Engineer: The target is translation initiation factor IF-3 from the Bacteroidota/Chlorobiota group: MRRPSLPLQGPRVESQRKHKINDEIGAPELRVVDSTGAPLGILPRREALRIAAERELDLVEIAPQANPPVCKIIDYGKFVYEQQKREKQQKKTQTQTTLKEVRFKAGTDTHDFDFKTRHAHQFLVEGHKVKATVMFKGREILHKELGEVLLQRFIDALADVSKIDQPMKMEGRFLGVLLAPESKKTAKKKSDMPAGDATQAPSTEPAATAAEQSSVKE

The starting design is a 65-residue helical minibinder: SEEEKFREMMQLSMETAYELFEHKDYEAMRLAMEELRQQAENTPFKEEVERRLDEFTRYVREELQ

Predicted starting complex, target first:
């Protein structure tokens, strides 16, 4: 353990490693490359820092265990900004189509309908398919048209972000429709949706997590 | 976030490795790759890093013929 620059002794849960920059770099000699990877040679630490400062750039330690360590001169703030921007874009375009289920009862009230519809909107924006179903109990099955009206409202409310992948179909006591994302309008103008909130493994029971936790039960 | 910071580190290391290859600094290139592999060890990112390093290695092999 010849490098005090990185405390390796307890890396168990902390995978939060970042490149050391500028004054954080401790090695006395550095193999330095410029922003295009062109070699500047092996330089004393002080000289490498001077060159980076003269160019209004940062000195970033890429390979601390190399001998001498490999460092790069780069605008680190700009790099981080561009990388974060790129990752947010990729995350939205790489959202895999998964299936989210939204369930209604034939007597679903407006508040519950709106709540579930807003969650379905978010799922569709994130690129998921949404299976919406209406369950009929007892004599409610004699009035299937009420479920059809409810699902049509749901479809209409989501028309800006969806297309019908499978039309309404009755299966036993359930009337269901499958919506797929439709991205022709969604050029991703919206702010960063909190992807963590919606994408945490809510695969099979989003109703238990999203719909049921409307916090109204407090 | 910790994940974002690791991905930033991974991306910078990979870009640097490509640039070092272009300048024929194969020793520094290899050292940058080894460092990234070592930092990914015991993290959730190990498989992603290995995949990216394998892709890079194939690229290098193809370019060198």
């Amino acid at each position: 353990m010849r490098r005090p620059s990185l405390p390796l002794q307890g890396p168990r849960v902390e995978s939060q490693r970042k490149h050391k920059i500028n004054d954080e770099i401790g090695a006395p000699e550095l193999r330095v490359v410029d922003s295009t990877g062109a070699p500047l040679g092996i330089l004393p630490r002080r000289e490498a820092l001077r060159i980076a400062a003269e160019r209004e750039l940062d000195l970033v330690e890429i390979a601390p265990q190399a001998n001498p360590p490999v460092c790069k001169i780069i605008d680190y703030g700009k790099f981080v900004y561009e990388q974060q921007k790129r990752e947010k874009q990729q995350k939205k375009t790489q959202t895999q189509t998964t299936l989210k289920e939204v369930r209604f009862k034939a007597g679903t009230d407006t508040h519950d309908f709106d709540f579930k519809t807003r969650h379905a909107h978010q799922f569709l924006v994130e690129g998921h398919k949404v299976k919406a179903t209406v369950m009929f109990k007892g004599r409610e099955i004699l009035h299937k048209e009420l479920g059809e009206v409810l699902l049509q409202r749901f479809i209409d409310a989501l028309a800006d972000v969806s297309k019908i992948d499978q039309p309404m179909k009755m299966e036993g006591r359930f009337l269901g429709v499958l919506l797929a994302p439709e991205s022709k309008k969604t050029a991703k103008k919206k702010s960063d949706m909190p992807a963590g909130d919606a994408t945490q493994a809510p695969s099979t029971e989003p109703a238990a997590t999203a719909a049921e936790q409307s916090s109204v039960k407090e | 976030s910790e994940e974002e910071k690791f991905r930033e580190m991974m991306q910078l290391s990979m870009e640097t490795a490509y640039e070092l290859f272009e300048h024929k600094d194969y020793e520094a290139m290899r050292l940058a790759m080894e460092e990234l592999r070592q930092q990914a060890e015991n993290t959730p990112f190990k498989e992603e890093v290995e995949r990216r390093l394998d892709e890079f290695t194939r690229y290098v092999r193809e370019e060198l013929q």

Where do they meet?

Analyst: The binder's first helix lies across the target's strand residues Val60, Ile62 and Lys72 and its helix bearing Tyr76, Phe79 and Val80. The binder's second helix reaches target Arg31 and the stretch from Ala63 to Ala66. All structures and binding effects here come from computation, not measurement.

Engineer: Is the target bound less tightly with aspartate in place of Glu4 and arginine in place of Ala28 in the binder?

Analyst: Yes, less tightly, by prediction. In the parent, meaning the best design so far, Glu4 grazes target Gln84 and Glu87, and Ala28 grazes target Arg31 and Val70. The variant has no reliable pose. Arginine might repel target Arg31, but either replacement could be responsible.

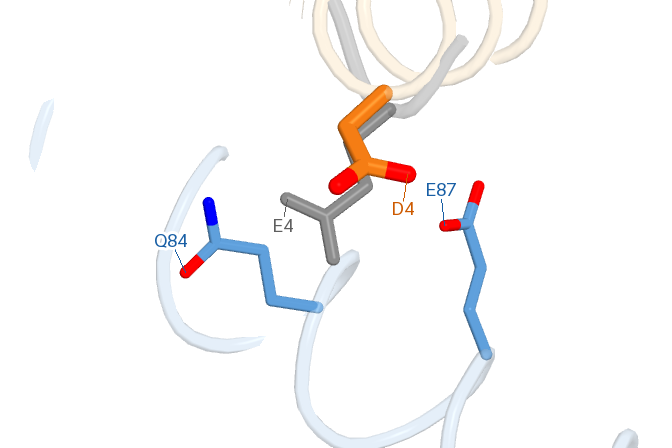
Aspartate in place of Glu4, overlaid on the parent's pose, with the old side chain gray, the new one orange, and target Gln84 and Glu87 blue. In every panel, a dashed line is a polar contact in that particular model; the description keeps to bonds found in a majority of the models.

Engineer: Which binds more tightly, the parent or a variant with leucines in place of Glu35 and Gln39?

Analyst: The parent is predicted to. On its second helix, Glu35 rests against target Ala63 and Pro64, while Gln39 brushes target Arg17. The variant cannot be placed with confidence, so why these greasier side chains fare worse is unclear.

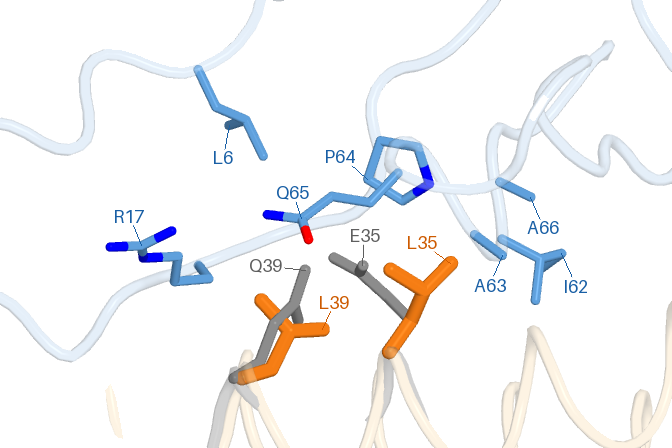
Leucines in place of Glu35 and Gln39, overlaid near target Arg17, Ala63 and Pro64.

Engineer: Does aspartate in place of Glu15, with arginine in place of Glu19, enhance binding?

Analyst: No, it reduces predicted binding. On the first helix, Glu15 only skims target Phe79, but Glu19 meets target Thr36 and Gly37 and forms a salt bridge with target Lys72. No dependable pose emerges. Facing that lysine with a positive charge is a plausible cause, though it is not isolated.

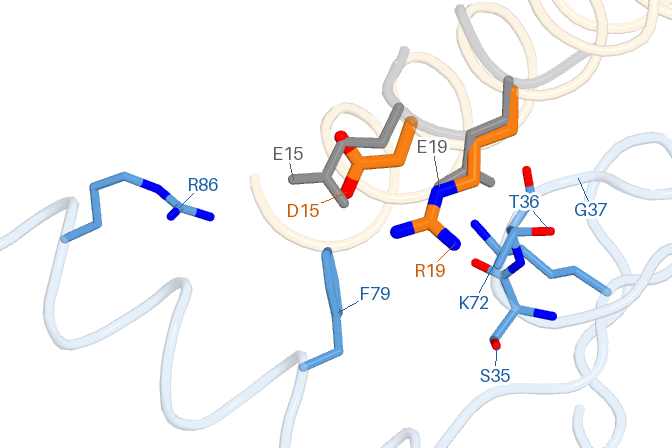
Arginine in place of Glu19 and aspartate in place of Glu15, overlaid near target Lys72 and Phe79.

Engineer: Is the target held less tightly with just arginine in place of Glu15?

Analyst: Yes, less tightly in the model. The glutamate's faint contact with target Phe79 hardly explains this, and the variant's pose is uncertain. Repulsion from nearby target Arg86 is one possibility.

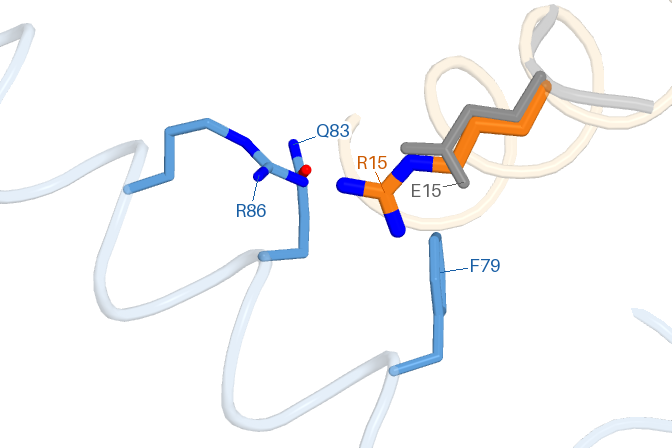
Arginine in place of Glu15, overlaid near target Phe79, Gln83 and Arg86.

Engineer: Take tyrosine in place of Leu12 and histidine in place of Gln38. Does variant or parent bind more tightly?

Analyst: The parent, as computed. Its Leu12 nestles among target Val60, Ile62, Tyr76 and Phe79, whereas Gln38 hardly reaches target Gln65. The variant lacks a trustworthy pose. Tyrosine may be too bulky or polar for that hydrophobic patch, although histidine could contribute.

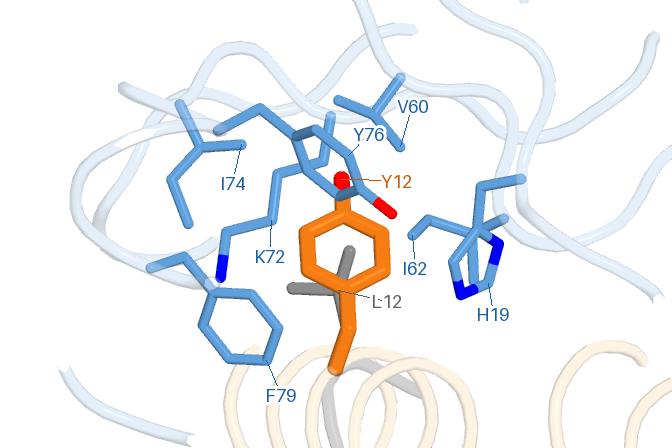
Tyrosine in place of Leu12, overlaid among target Val60, Ile62, Tyr76 and Phe79.

Engineer: Does serine in place of Glu35 enhance binding?

Analyst: Yes, it enhances predicted binding, and this variant becomes the parent. Glutamate lies against target Ala63 and Pro64; serine keeps only the alanine contact, and the binder shifts. A smaller side chain may let the second helix settle more comfortably, which leucine would not offer.

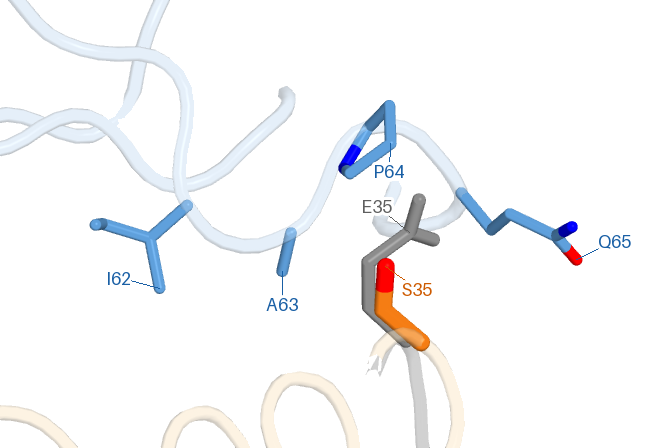
Serine in place of Glu35, beside target Ala63, Pro64 and Gln65.

Engineer: Is binding looser with alanine in place of Phe6 and leucine in place of Asp25?

Analyst: Yes, it is predicted to be far looser. Asp25, in a binder loop, makes a salt bridge with target Arg31 that leucine cannot form. Binder Phe6 has no stable target contact but might support the binder's fold. With no reliable pose, the two effects remain entangled.

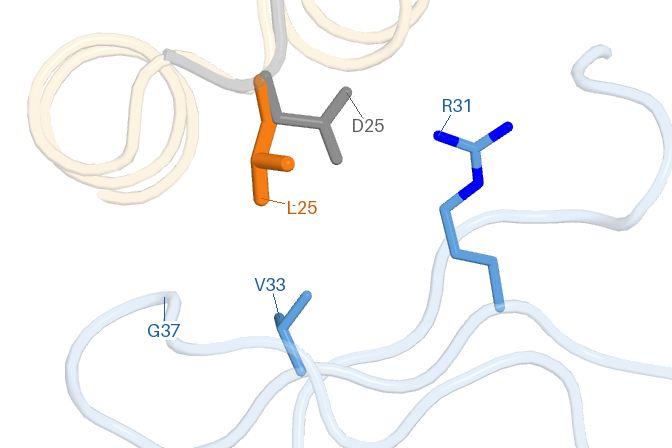
Leucine in place of Asp25, overlaid near target Arg31, Val33 and Gly37.

Engineer: Compare the parent with leucine in place of Glu2 plus alanine in place of His23. Which binds more tightly?

Analyst: The parent, by a wide predicted margin. Its His23 lies along target Gly37 and Ala38 and hydrogen-bonds to the backbone of target Thr36 and Ala38. Alanine merely touches target Pro39. The new leucine reaches target Leu8, where Glu2 has no steady partner. Elsewhere, binder Leu12 gains contact with target Lys72, and binder Glu19 loses target Thr36. The missing hydrogen bonds are a likely but unproven cause.

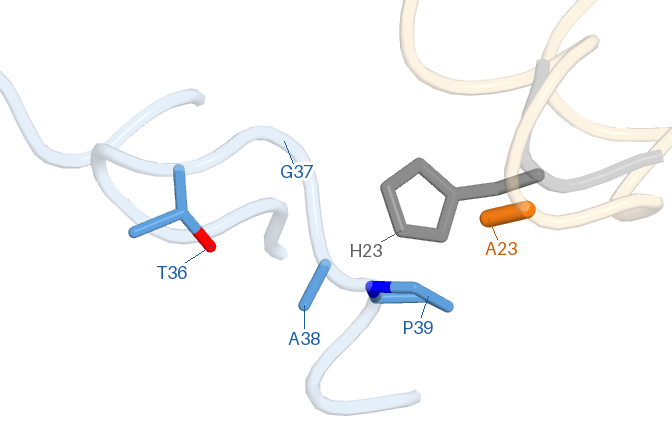
Alanine in place of His23, beside the target loop from Thr36 to Pro39.

Engineer: Does glutamate in place of Leu12 strengthen binding?

Analyst: No, it greatly reduces modelled binding. Leucine here sits against target His19, Ile62, Tyr76 and Phe79, and the variant finds no convincing pose. Burying a charge on this largely hydrophobic surface probably costs too much.

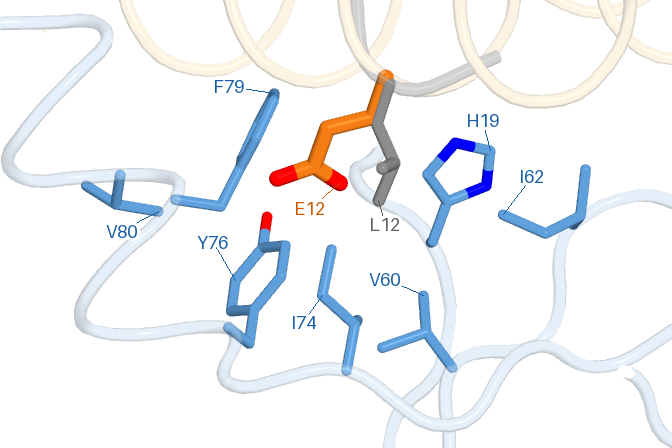
Glutamate in place of Leu12, overlaid among target His19, Ile62, Tyr76 and Phe79.

Engineer: Is the target bound less tightly with valine in place of Ala32?

Analyst: No, more tightly, by prediction, so valine is carried forward. From the second helix, alanine only brushes target Ile62 and Ala63. Valine packs against target Ile62 and Val70, suggesting that its extra methyl groups fill a gap over the hydrophobic strands.

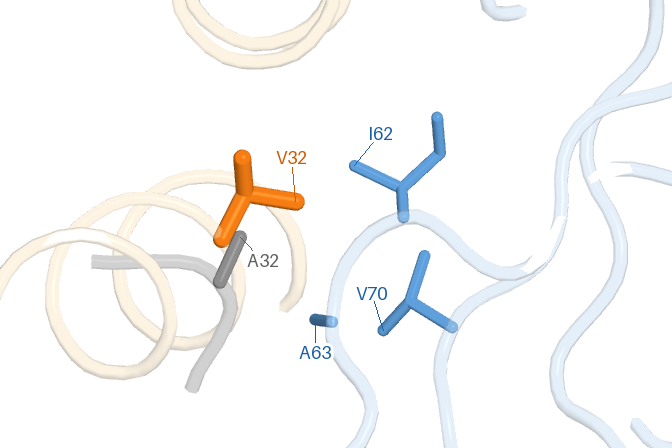
Valine in place of Ala32, beside target Ile62, Ala63 and Val70.

Engineer: With tyrosine in place of Glu3 and aspartate in place of Glu19, which is tighter, variant or parent?

Analyst: The parent is expected to be. Neither side chain at binder position 3 steadily touches the target. Aspartate keeps the salt bridge to target Lys72 but trades target Thr36 for Gly37. Binder His23 gains a backbone hydrogen bond to target Gly37 and contact with target Pro39, while binder Thr16 loses its hydrogen bond to target Lys72. The shorter acid may disturb the arrangement around that lysine, though tyrosine's part is unknown.

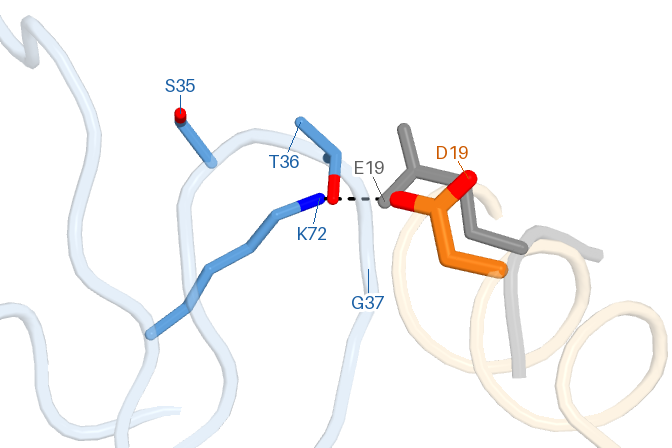
Aspartate in place of Glu19, beside target Thr36, Gly37 and Lys72.

Engineer: Does arginine in place of Gln38, with alanine in place of Asp54, enhance binding?

Analyst: No, computed binding falls sharply. Gln38 leans on target Gln65, while Asp54, on the binder's third helix, has no lasting target contact. The variant's pose is unresolved, and these contacts do not explain so large a loss.

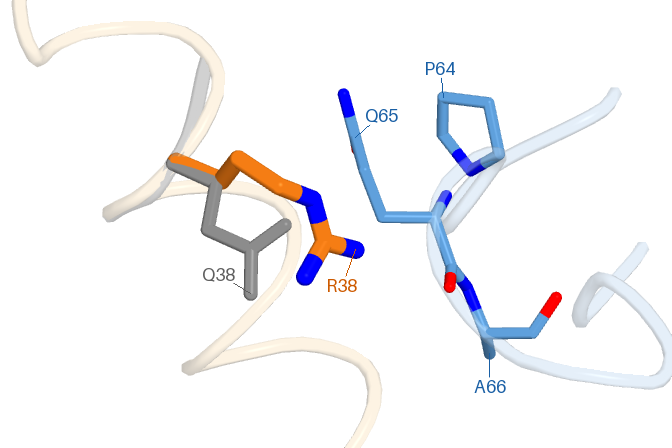
Arginine in place of Gln38, overlaid near target Pro64, Gln65 and Ala66.

Engineer: Is the target held less tightly with glutamate in place of Lys5 and isoleucine in place of Glu8?

Analyst: No, far more tightly in the prediction, making this the new parent. Lys5 lies against target Lys18, whereas glutamate meets target Arg17. Glu8 touches target Val80, whereas isoleucine covers target Phe79 too. The pose shifts, bringing binder Glu15 onto target Phe79 and binder Leu31 onto target Arg31. An acid plausibly suits the basic loop, and a hydrophobic residue the nonpolar helix face, but neither can be credited alone.

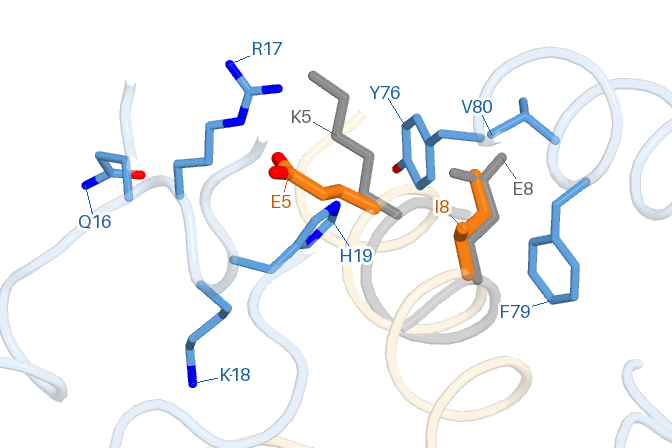
Isoleucine in place of Glu8 and glutamate in place of Lys5, with the old binder overlaid on the new pose, near target Arg17, Lys18, Phe79 and Val80.

Engineer: Which binds more tightly, this parent or a variant with aspartate in place of Thr16 and glycine in place of His23?

Analyst: The parent, by far, as modelled. Thr16 contacts target Ile62 and hydrogen-bonds to target Lys72, and His23 lines the target loop from Thr36 to Ala38. The variant has no credible pose. Aspartate puts charge beside a hydrophobic residue, while glycine removes a side chain and can loosen a helix; either could matter.

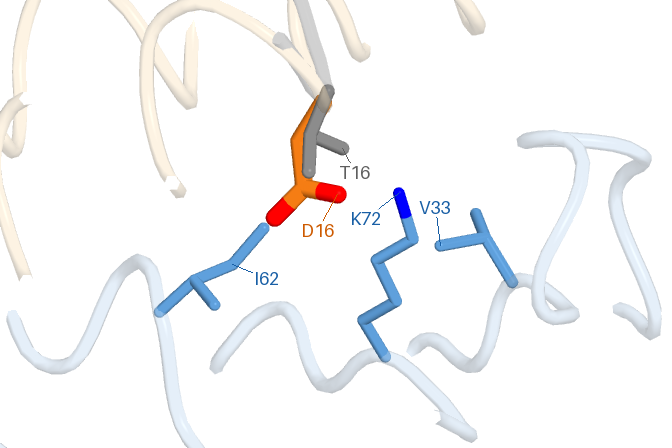
Aspartate in place of Thr16, overlaid near target Val33, Ile62 and Lys72.

Engineer: Does arginine in place of Gln38 enhance binding by itself?

Analyst: No, predicted binding is about the same, so the parent stays. Arginine keeps the contact with target Gln65 and adds a hydrogen bond to it without evident benefit. This points toward the Asp54 replacement in the earlier pair, although the parent differs.

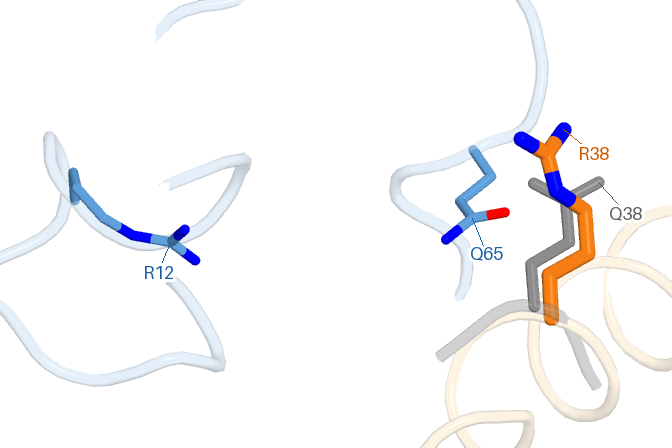
Arginine in place of Gln38, beside target Arg12 and Gln65.

Engineer: Which design ranks highest overall?

Analyst: The one carrying Glu5, Ile8, Val32 and Ser35, which has a confidently modelled interface and is predicted to bind far better than the start: SEEEEFRIMMQLSMETAYELFEHKDYEAMRLVMESLRQQAENTPFKEEVERRLDEFTRYVREELQ

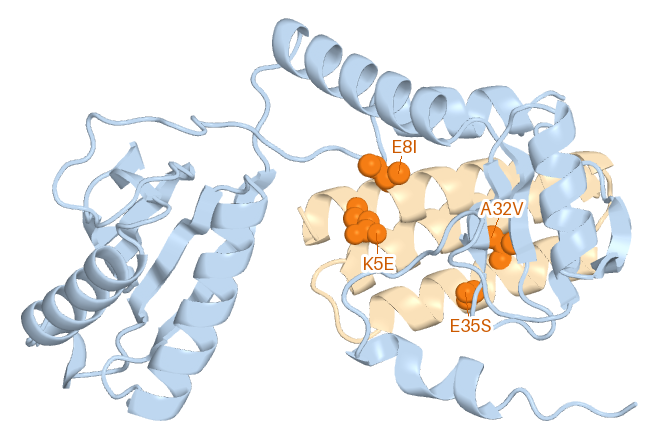
The final complex, with the target pale blue, the binder pale orange, and side chains that differ from the start as orange spheres.

Engineer: What does this target want from a binder?

Analyst: The predictions favor a hydrophobic center, with binder Ile8, Leu12 and Val32 covering target Ile62, Val70, Phe79 and Val80. Around it they favor binder Thr16 and Glu19 holding target Lys72, binder His23 against the loop around target Gly37, acids near target Arg17 and Arg31, and a small serine at binder position 35. Support for binder positions 12, 32 and 35 comes from single replacements, while the rest relies on contacts and paired changes.

The predictions disfavor glutamate at binder position 12 and arginine at 15. More tentatively, they argue against enlarging the binder's Leu12, shortening Glu19 or reversing its charge, charging Thr16, or stripping away His23 or the Asp25 salt bridge. Even binder Phe6 and Asp54, which have no steady target contact, may be best left intact.